Redesigning an antibody against a VOC domain-containing protein

The antibody in this design covers a patch of a VOC domain-containing protein where a helix runs through a loop into strands. The surface mixes glutamates and exposed backbone with tyrosines and hydrophobic side chains.

Target: MFYKSRVMLYAEDVLKISQFFIEQLGAETVETIELPQGDHSIVLRLSKEFELAIFPKAFVQRFSPEVLGPPPSIIFFTKEFEALYEKIETAGEMIENNGLLTFNFSDPEGNYFVIGKAGNL

Starting antibody Fv: VH: EVQLVQSGAEVKKPGASVKVSCKASGYIFTIHFMHWVRQAPGQGLEWIGYIKTANGKPTYRRKFQGRVTMTADTSTSTVYMELSSLRSEDTAVYYCARGDGKYPNSGFAYWGQGTLVTVSS VL: DVQVTQSPSSLSASVGDRVTITCRSSQSVSRYSISSGLSWYLHKPGKAPQLLIYEISNRASGVPDRFSGSGSGTDFTLTISSLQPEDFATYYCQQEYDERSTFGQGTKVEIK

Predicted complex (target, then binder):
Amino acid sequence: MFYKSRVMLYAEDVLKISQFFIEQLGAETVETIELPQGDHSIVLRLSKEFELAIFPKAFVQRFSPEVLGPPPSIIFFTKEFEALYEKIETAGEMIENNGLLTFNFSDPEGNYFVIGKAGNL
Amino acid sequence: EVQLVQSGAEVKKPGASVKVSCKASGYIFTIHFMHWVRQAPGQGLEWIGYIKTANGKPTYRRKFQGRVTMTADTSTSTVYMELSSLRSEDTAVYYCARGDGKYPNSGFAYWGQGTLVTVSS
Amino acid sequence: DVQVTQSPSSLSASVGDRVTITCRSSQSVSRYSISSGLSWYLHKPGKAPQLLIYEISNRASGVPDRFSGSGSGTDFTLTISSLQPEDFATYYCQQEYDERSTFGQGTKVEIK
């Protein structure tokens, strides 16, 4: 059985995207990966078992262009829902679907994500 | 039942300011953004901007940047729109409007009754 | 700067006619996008606008089935299959992106 998930995000500006997740979602840097030709990747932890690894698009275009595509759709469930709704600058309008409250947000490069309200998680 | 009730008609001189109110009821005020739309005589609908009622952060159409101020009072469930440096072309009916809340960017399902602002010398 | 253009600017029609109004956006809209949408409104003097269609083709609550929306990419259509006396009004399309909005110039539907 899996004990940890790591999702890859590809960014034009790895530092800018990393800073956004750290400052607005409370992510922690857990690793910096050195890449060829002076590039680097930053790995962020958002929960005990979930990480984001942010890689430069330029690096991926050169070495593994087949993995570039639409970013993954992610819902982050949280008990801090209302606080994030107020804090995240790009937060869209809250919606309700089948008793689940959500809102979307975008990162500085226009990638969209969703925050969901946790029940008793 | 969702209701948006606006303040009464206003007559102003050029160069003055006007502040229109929109009192919301029938829903949790801080969940939904409030939009403002106007229609000048013989003209189409024109979007002015919106305010995030949860944190009071507005977004304005570029044309109105610097002349419009939107605020929200959560204790009275009321949004205000103030337009300064009035000109005759600002004569219009001003509406507050709210989305349905089921899908993002899904049009305005709820409208205030409109407030006529007349700017004349 | 999203631009939204309607055509025609006005039309004359009789009760029972099929009416078609087109809307062209300078930016693409896809159905079910979380960041964008296209809607249609009916507006009569002295009344607030009434939402007819959202997300290109979904009818708003209480809107009769003679109203339908279609389109993709940058080109969209509102169709009234059999015009009724209460349908003589001005119609607007609206494009939204990240809660920002642009309305078309309007199409006035007049009695012939």

Numbering is sequential along each chain. Antibody residues are marked heavy or light, and unmarked residues belong to the target. All structures and outcomes here are computed, not measured.

Can a variant with heavy isoleucine 31, alanine 54 and proline 104 all changed to arginine out-bind the start?

Result: Yes, it is predicted to, and it becomes the parent sequence. In CDR-H2, heavy Ala54 only rested against Tyr85, whereas arginine hydrogen-bonds to the backbone of Tyr85, Glu86, Ile88 and Glu89. Carbonyls at a helix end plausibly suit its positive charge. Heavy Arg31 (CDR-H1) adds backbone pairing with Met94, and heavy Arg104 (CDR-H3) bonds to Thr102. Their individual shares are unknown.

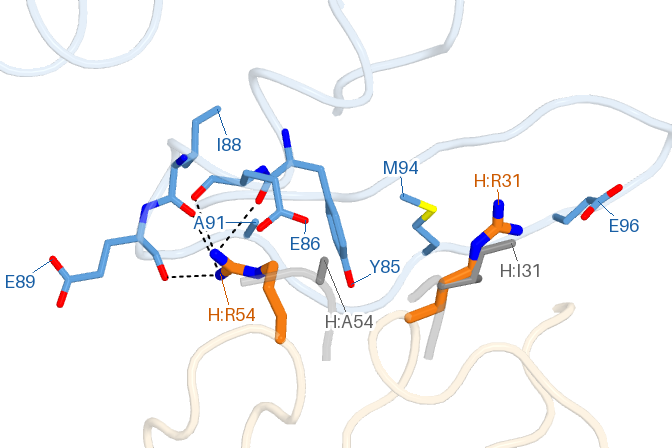
Heavy alanine 54 and isoleucine 31 to arginine near Tyr85 and Met94, with old side chains gray, new ones orange and target residues blue. Here and below, any dashes link polar atoms that lie close in one sampled model; the text counts only contacts that most of the models share.

In the model, do heavy glycine 101 to histidine, heavy arginine 104 to tryptophan and light aspartate 98 to tryptophan tighten or loosen the complex?

Result: They loosen the modelled complex greatly, leaving no reliable pose. Heavy Gly101 in CDR-H3 had paired with the backbone of Glu96, and light Asp98 in CDR-L3 had bonded to Tyr112. Bulky rings may crowd these sites.

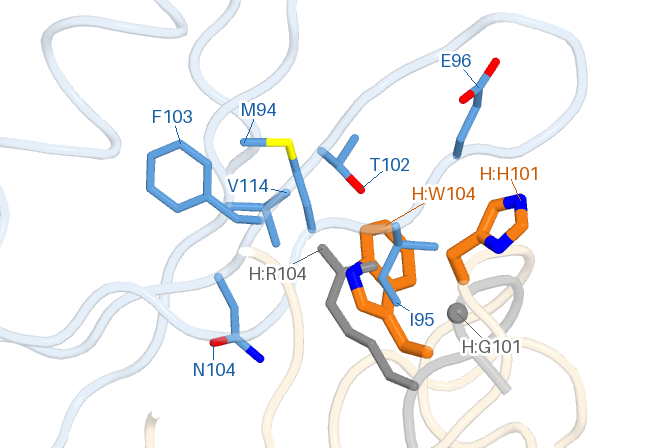
Heavy arginine 104 to tryptophan and glycine 101 to histidine near Glu96 and Thr102.

Which direction does binding move with heavy lysine 102 to leucine and light aspartate 98 to glycine?

Result: Sharply downward, in the prediction. The CDR-H3 leucine gains a backbone hydrogen bond to Asn97, but the glycine gives up the bond to Tyr112. Heavy Thr30 and Arg31 also lose their bonds to Tyr85, and light Glu99 approaches the like-charged Glu93.

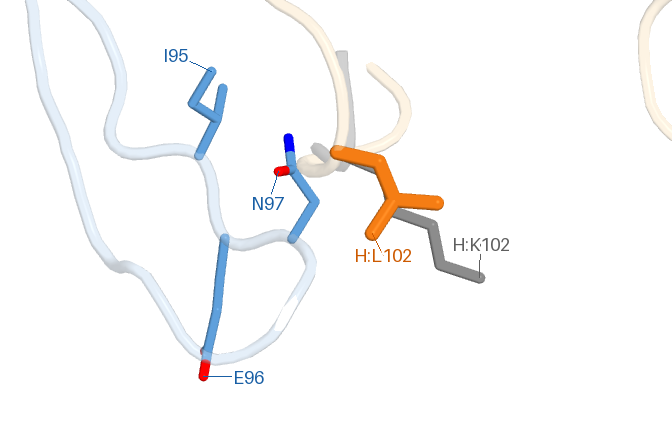
Heavy lysine 102 to leucine beside Ile95, Glu96 and Asn97.

Can heavy arginine 31 to valine, with heavy arginine 104 to isoleucine, beat the parent sequence?

Result: No, predicted binding falls short. Valine preserves the backbone pairing with Met94 but not the bond to Tyr85. Isoleucine has no polar side chain to offer Thr102 and only grazes Ile95.

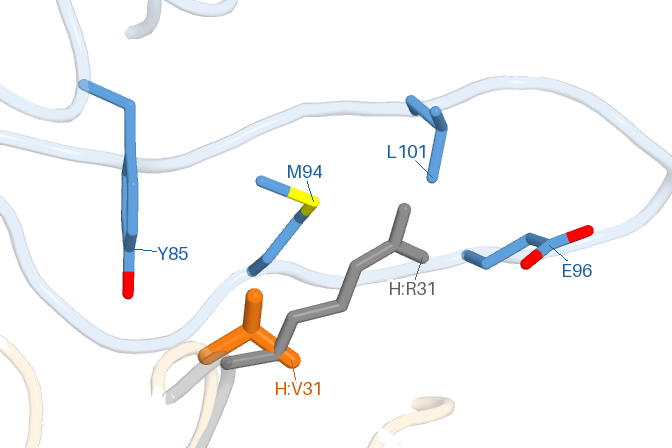
Heavy arginine 31 to valine near Tyr85 and Met94.

Do heavy phenylalanine 33 to asparagine, asparagine 55 to leucine and arginine 104 to lysine tighten or loosen the complex?

Result: The computed complex is much looser, its arrangement uncertain. Heavy Phe33 in CDR-H1 had lain against Gly92 and Glu93, while heavy Asn55 in CDR-H2 had no lasting contact. Losing the ring may matter, and keeping a positive charge at heavy 104 does not rescue the combination.

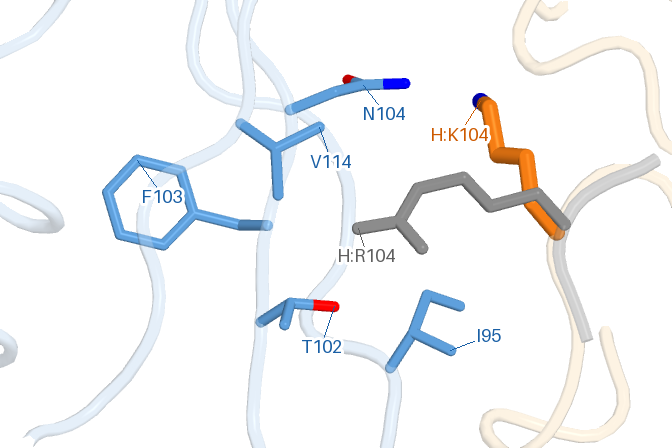
Heavy arginine 104 to lysine near Ile95 and Thr102.

Which way does binding go with heavy arginine 54 to alanine and arginine 104 to isoleucine?

Result: Downward, by the model's estimate. The replacements still touch Tyr85 and Ile95 respectively, but the arginines' hydrogen bonds to the helix end and Thr102 disappear. Nonpolar contact alone seems a poor substitute here.

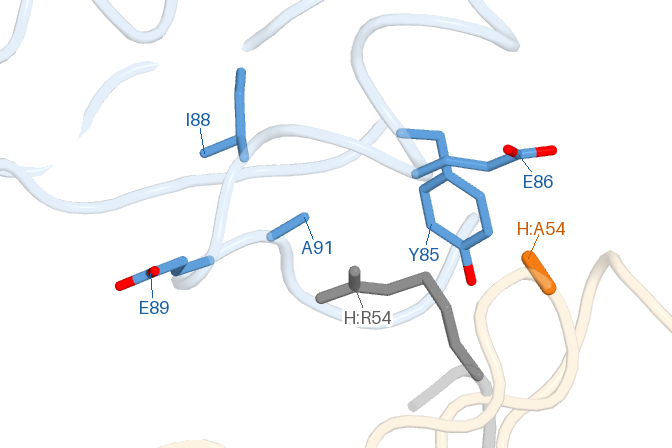
Heavy arginine 54 to alanine near Tyr85, Glu86 and Glu89.

Can a variant with heavy phenylalanine 33 to histidine, arginine 54 to alanine and arginine 104 to proline out-bind the parent sequence?

Result: No, it is predicted to fall far short, with no dependable placement. Two hydrogen-bonding arginines revert to their starting residues, and the ring over Gly92 becomes smaller and more polar. Any of these could contribute.

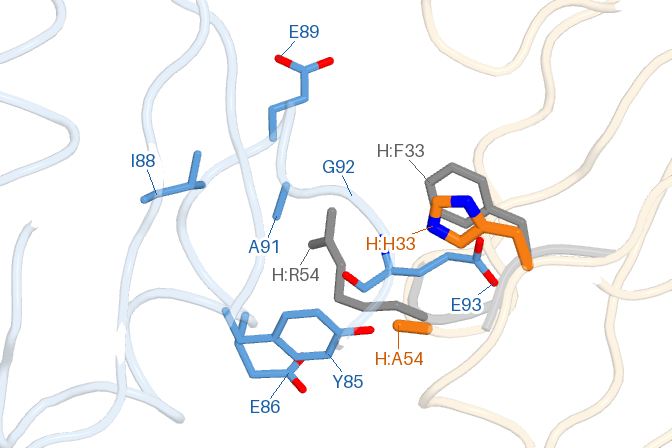
Heavy arginine 54 to alanine and phenylalanine 33 to histidine, laid onto the earlier pose near Tyr85 and Gly92.

Does the modelled complex tighten or loosen with heavy lysine 57 to isoleucine and tyrosine 103 to alanine?

Result: Neither; predicted binding is about the same, and the parent sequence stays. Heavy 57 in CDR-H2 makes no steady contact either way, and heavy 103 in CDR-H3 only brushes the target, which may explain the tolerance.

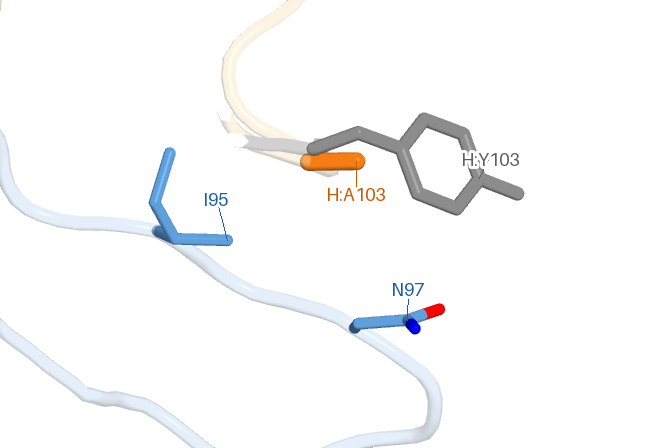
Heavy tyrosine 103 to alanine beside Ile95 and Asn97.

Where does binding move with heavy arginine 31 to tryptophan, heavy arginine 104 to glycine and light aspartate 98 to serine?

Result: Nowhere much; the prediction stays flat, and nothing is kept. Tryptophan retains the Met94 pairing and adds contact with Leu101. That packing might offset the lost hydrogen bonds to Tyr85, Glu96, Thr102 and Tyr112.

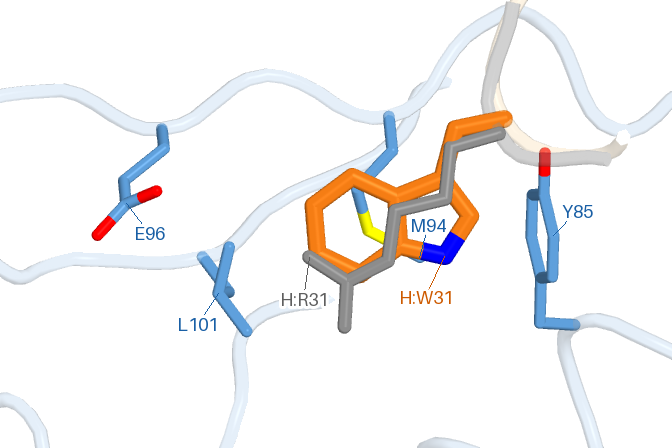
Heavy arginine 31 to tryptophan near Met94 and Leu101.

Can heavy glycine 101 to tyrosine, with heavy tyrosine 103 to histidine, outdo the parent sequence?

Result: No, computed binding is far weaker, and no trustworthy pose emerges. Heavy 103 accepted alanine earlier, so suspicion falls on heavy 101, where a ring may obstruct the backbone's approach to Glu96.

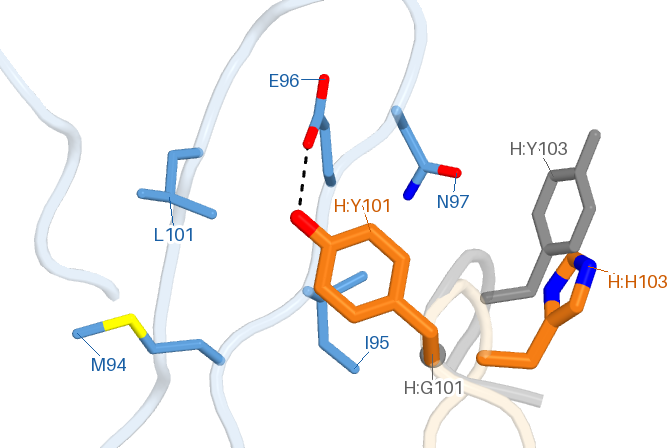
Heavy glycine 101 to tyrosine and tyrosine 103 to histidine near Ile95, Glu96 and Asn97.

Do heavy histidine 32 to proline and light isoleucine 34 to proline tighten or loosen the complex?

Result: They tighten the modelled complex, and both join the parent sequence. The CDR-H1 proline loses histidine's hydrogen bond to Glu93, and the CDR-L1 proline loses isoleucine's packing against Tyr112. Heavy Arg31 reaches Leu101 but sheds its backbone bonds. These contacts do not explain the gain.

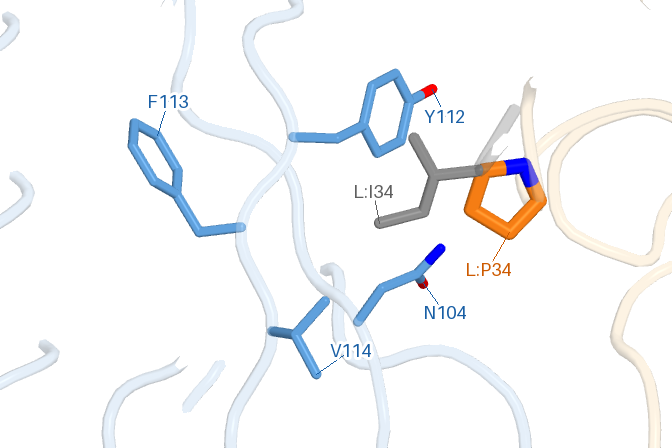
Light isoleucine 34 to proline near Asn104 and Tyr112.

Which direction does binding take with heavy lysine 52 to isoleucine and arginine 54 to glutamate?

Result: Steeply downward in the prediction, without a credible pose. In the parent sequence, heavy Lys52 bonds to the backbone of Ala91, and heavy Arg54 now forms a salt bridge with Glu86. Removing both positive charges from CDR-H2 and adding a negative one probably repels this acidic stretch.

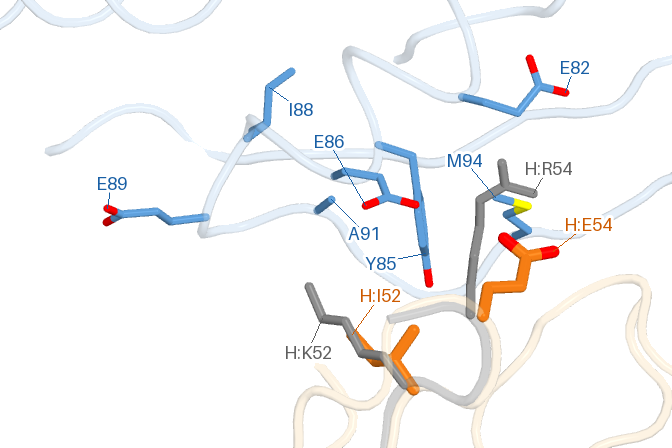
Heavy arginine 54 to glutamate and lysine 52 to isoleucine, laid onto the earlier pose near Glu86 and Ala91.

Can a variant with heavy proline 32 to leucine and light aspartate 98 to serine out-bind the parent sequence?

Result: Yes, in the model it can, and both replacements carry forward. Leucine settles against Glu93, which proline scarcely reached, and CDR-H1 recovers its backbone bonds to Tyr85 and Met94. This may outweigh the lost bond to Tyr112 and salt bridge with Glu86.

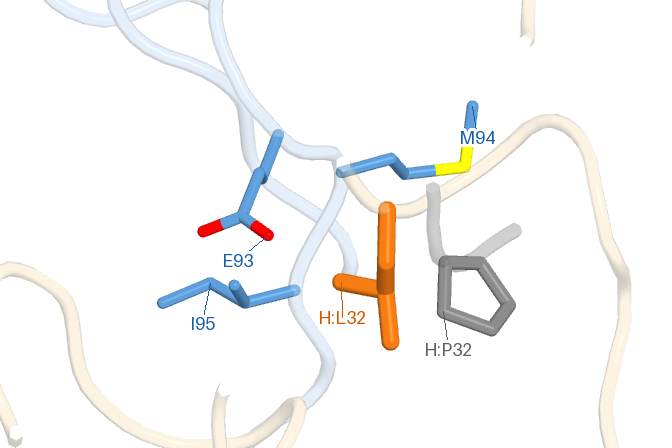
Heavy proline 32 to leucine beside Glu93, Met94 and Ile95.

Do heavy arginine 104 to asparagine and light glutamate 99 to methionine tighten or loosen the complex?

Result: They loosen the predicted complex. Heavy Arg104 had lain across Ile95, Phe103 and Asn104 while bonding to Thr102, and the shorter asparagine hardly reaches that surface. The CDR-L3 methionine gains contact with Glu93, but the heavy chain loses hydrogen bonds to Tyr85.

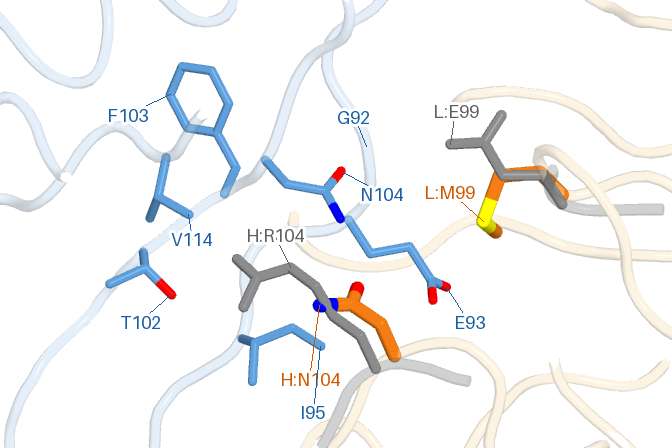
Heavy arginine 104 to asparagine and light glutamate 99 to methionine near Thr102 and Glu93.

The best design overall carries heavy Arg31, Leu32, Arg54 and Arg104 with light Pro34 and Ser98. It is predicted to bind far better than the start, with moderate confidence in the interface.

Final design: VH: EVQLVQSGAEVKKPGASVKVSCKASGYIFTRLFMHWVRQAPGQGLEWIGYIKTRNGKPTYRRKFQGRVTMTADTSTSTVYMELSSLRSEDTAVYYCARGDGKYRNSGFAYWGQGTLVTVSS VL: DVQVTQSPSSLSASVGDRVTITCRSSQSVSRYSPSSGLSWYLHKPGKAPQLLIYEISNRASGVPDRFSGSGSGTDFTLTISSLQPEDFATYYCQQEYSERSTFGQGTKVEIK

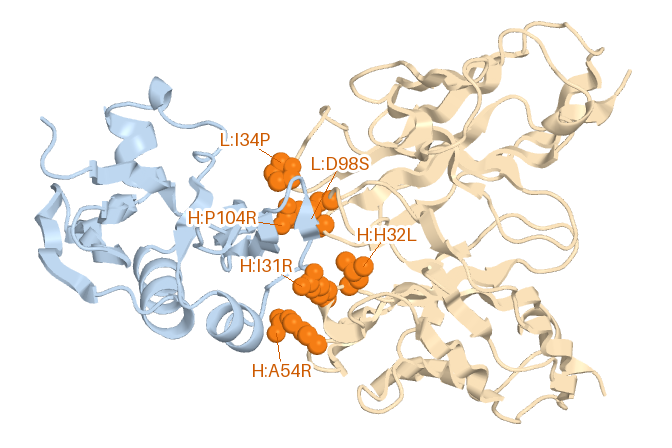
The whole final complex, target pale blue and antibody pale orange, with side chains that differ from the start as orange spheres.

The predictions favor a binder that engages this target's exposed backbone, mainly through the heavy chain. Positive hydrogen-bond donors at heavy 52 and 54 suit the acidic stretch from Tyr85 to Ala91. Heavy 31 pairs with Met94 through its backbone, while leucine at heavy 32 and phenylalanine at heavy 33 cover Gly92 and Glu93. Glycine at heavy 101 pairs with Glu96, and arginine at heavy 104 reaches Thr102, although one variant ties without it. The light chain rests against Tyr112, where a hydrogen bond appears dispensable.

The predictions disfavor rings at heavy 101, polar replacements at heavy 33, and trading the positive pair at heavy 52 and 54 for nonpolar or acidic side chains. Because every variant combines replacements, each preference remains an inference.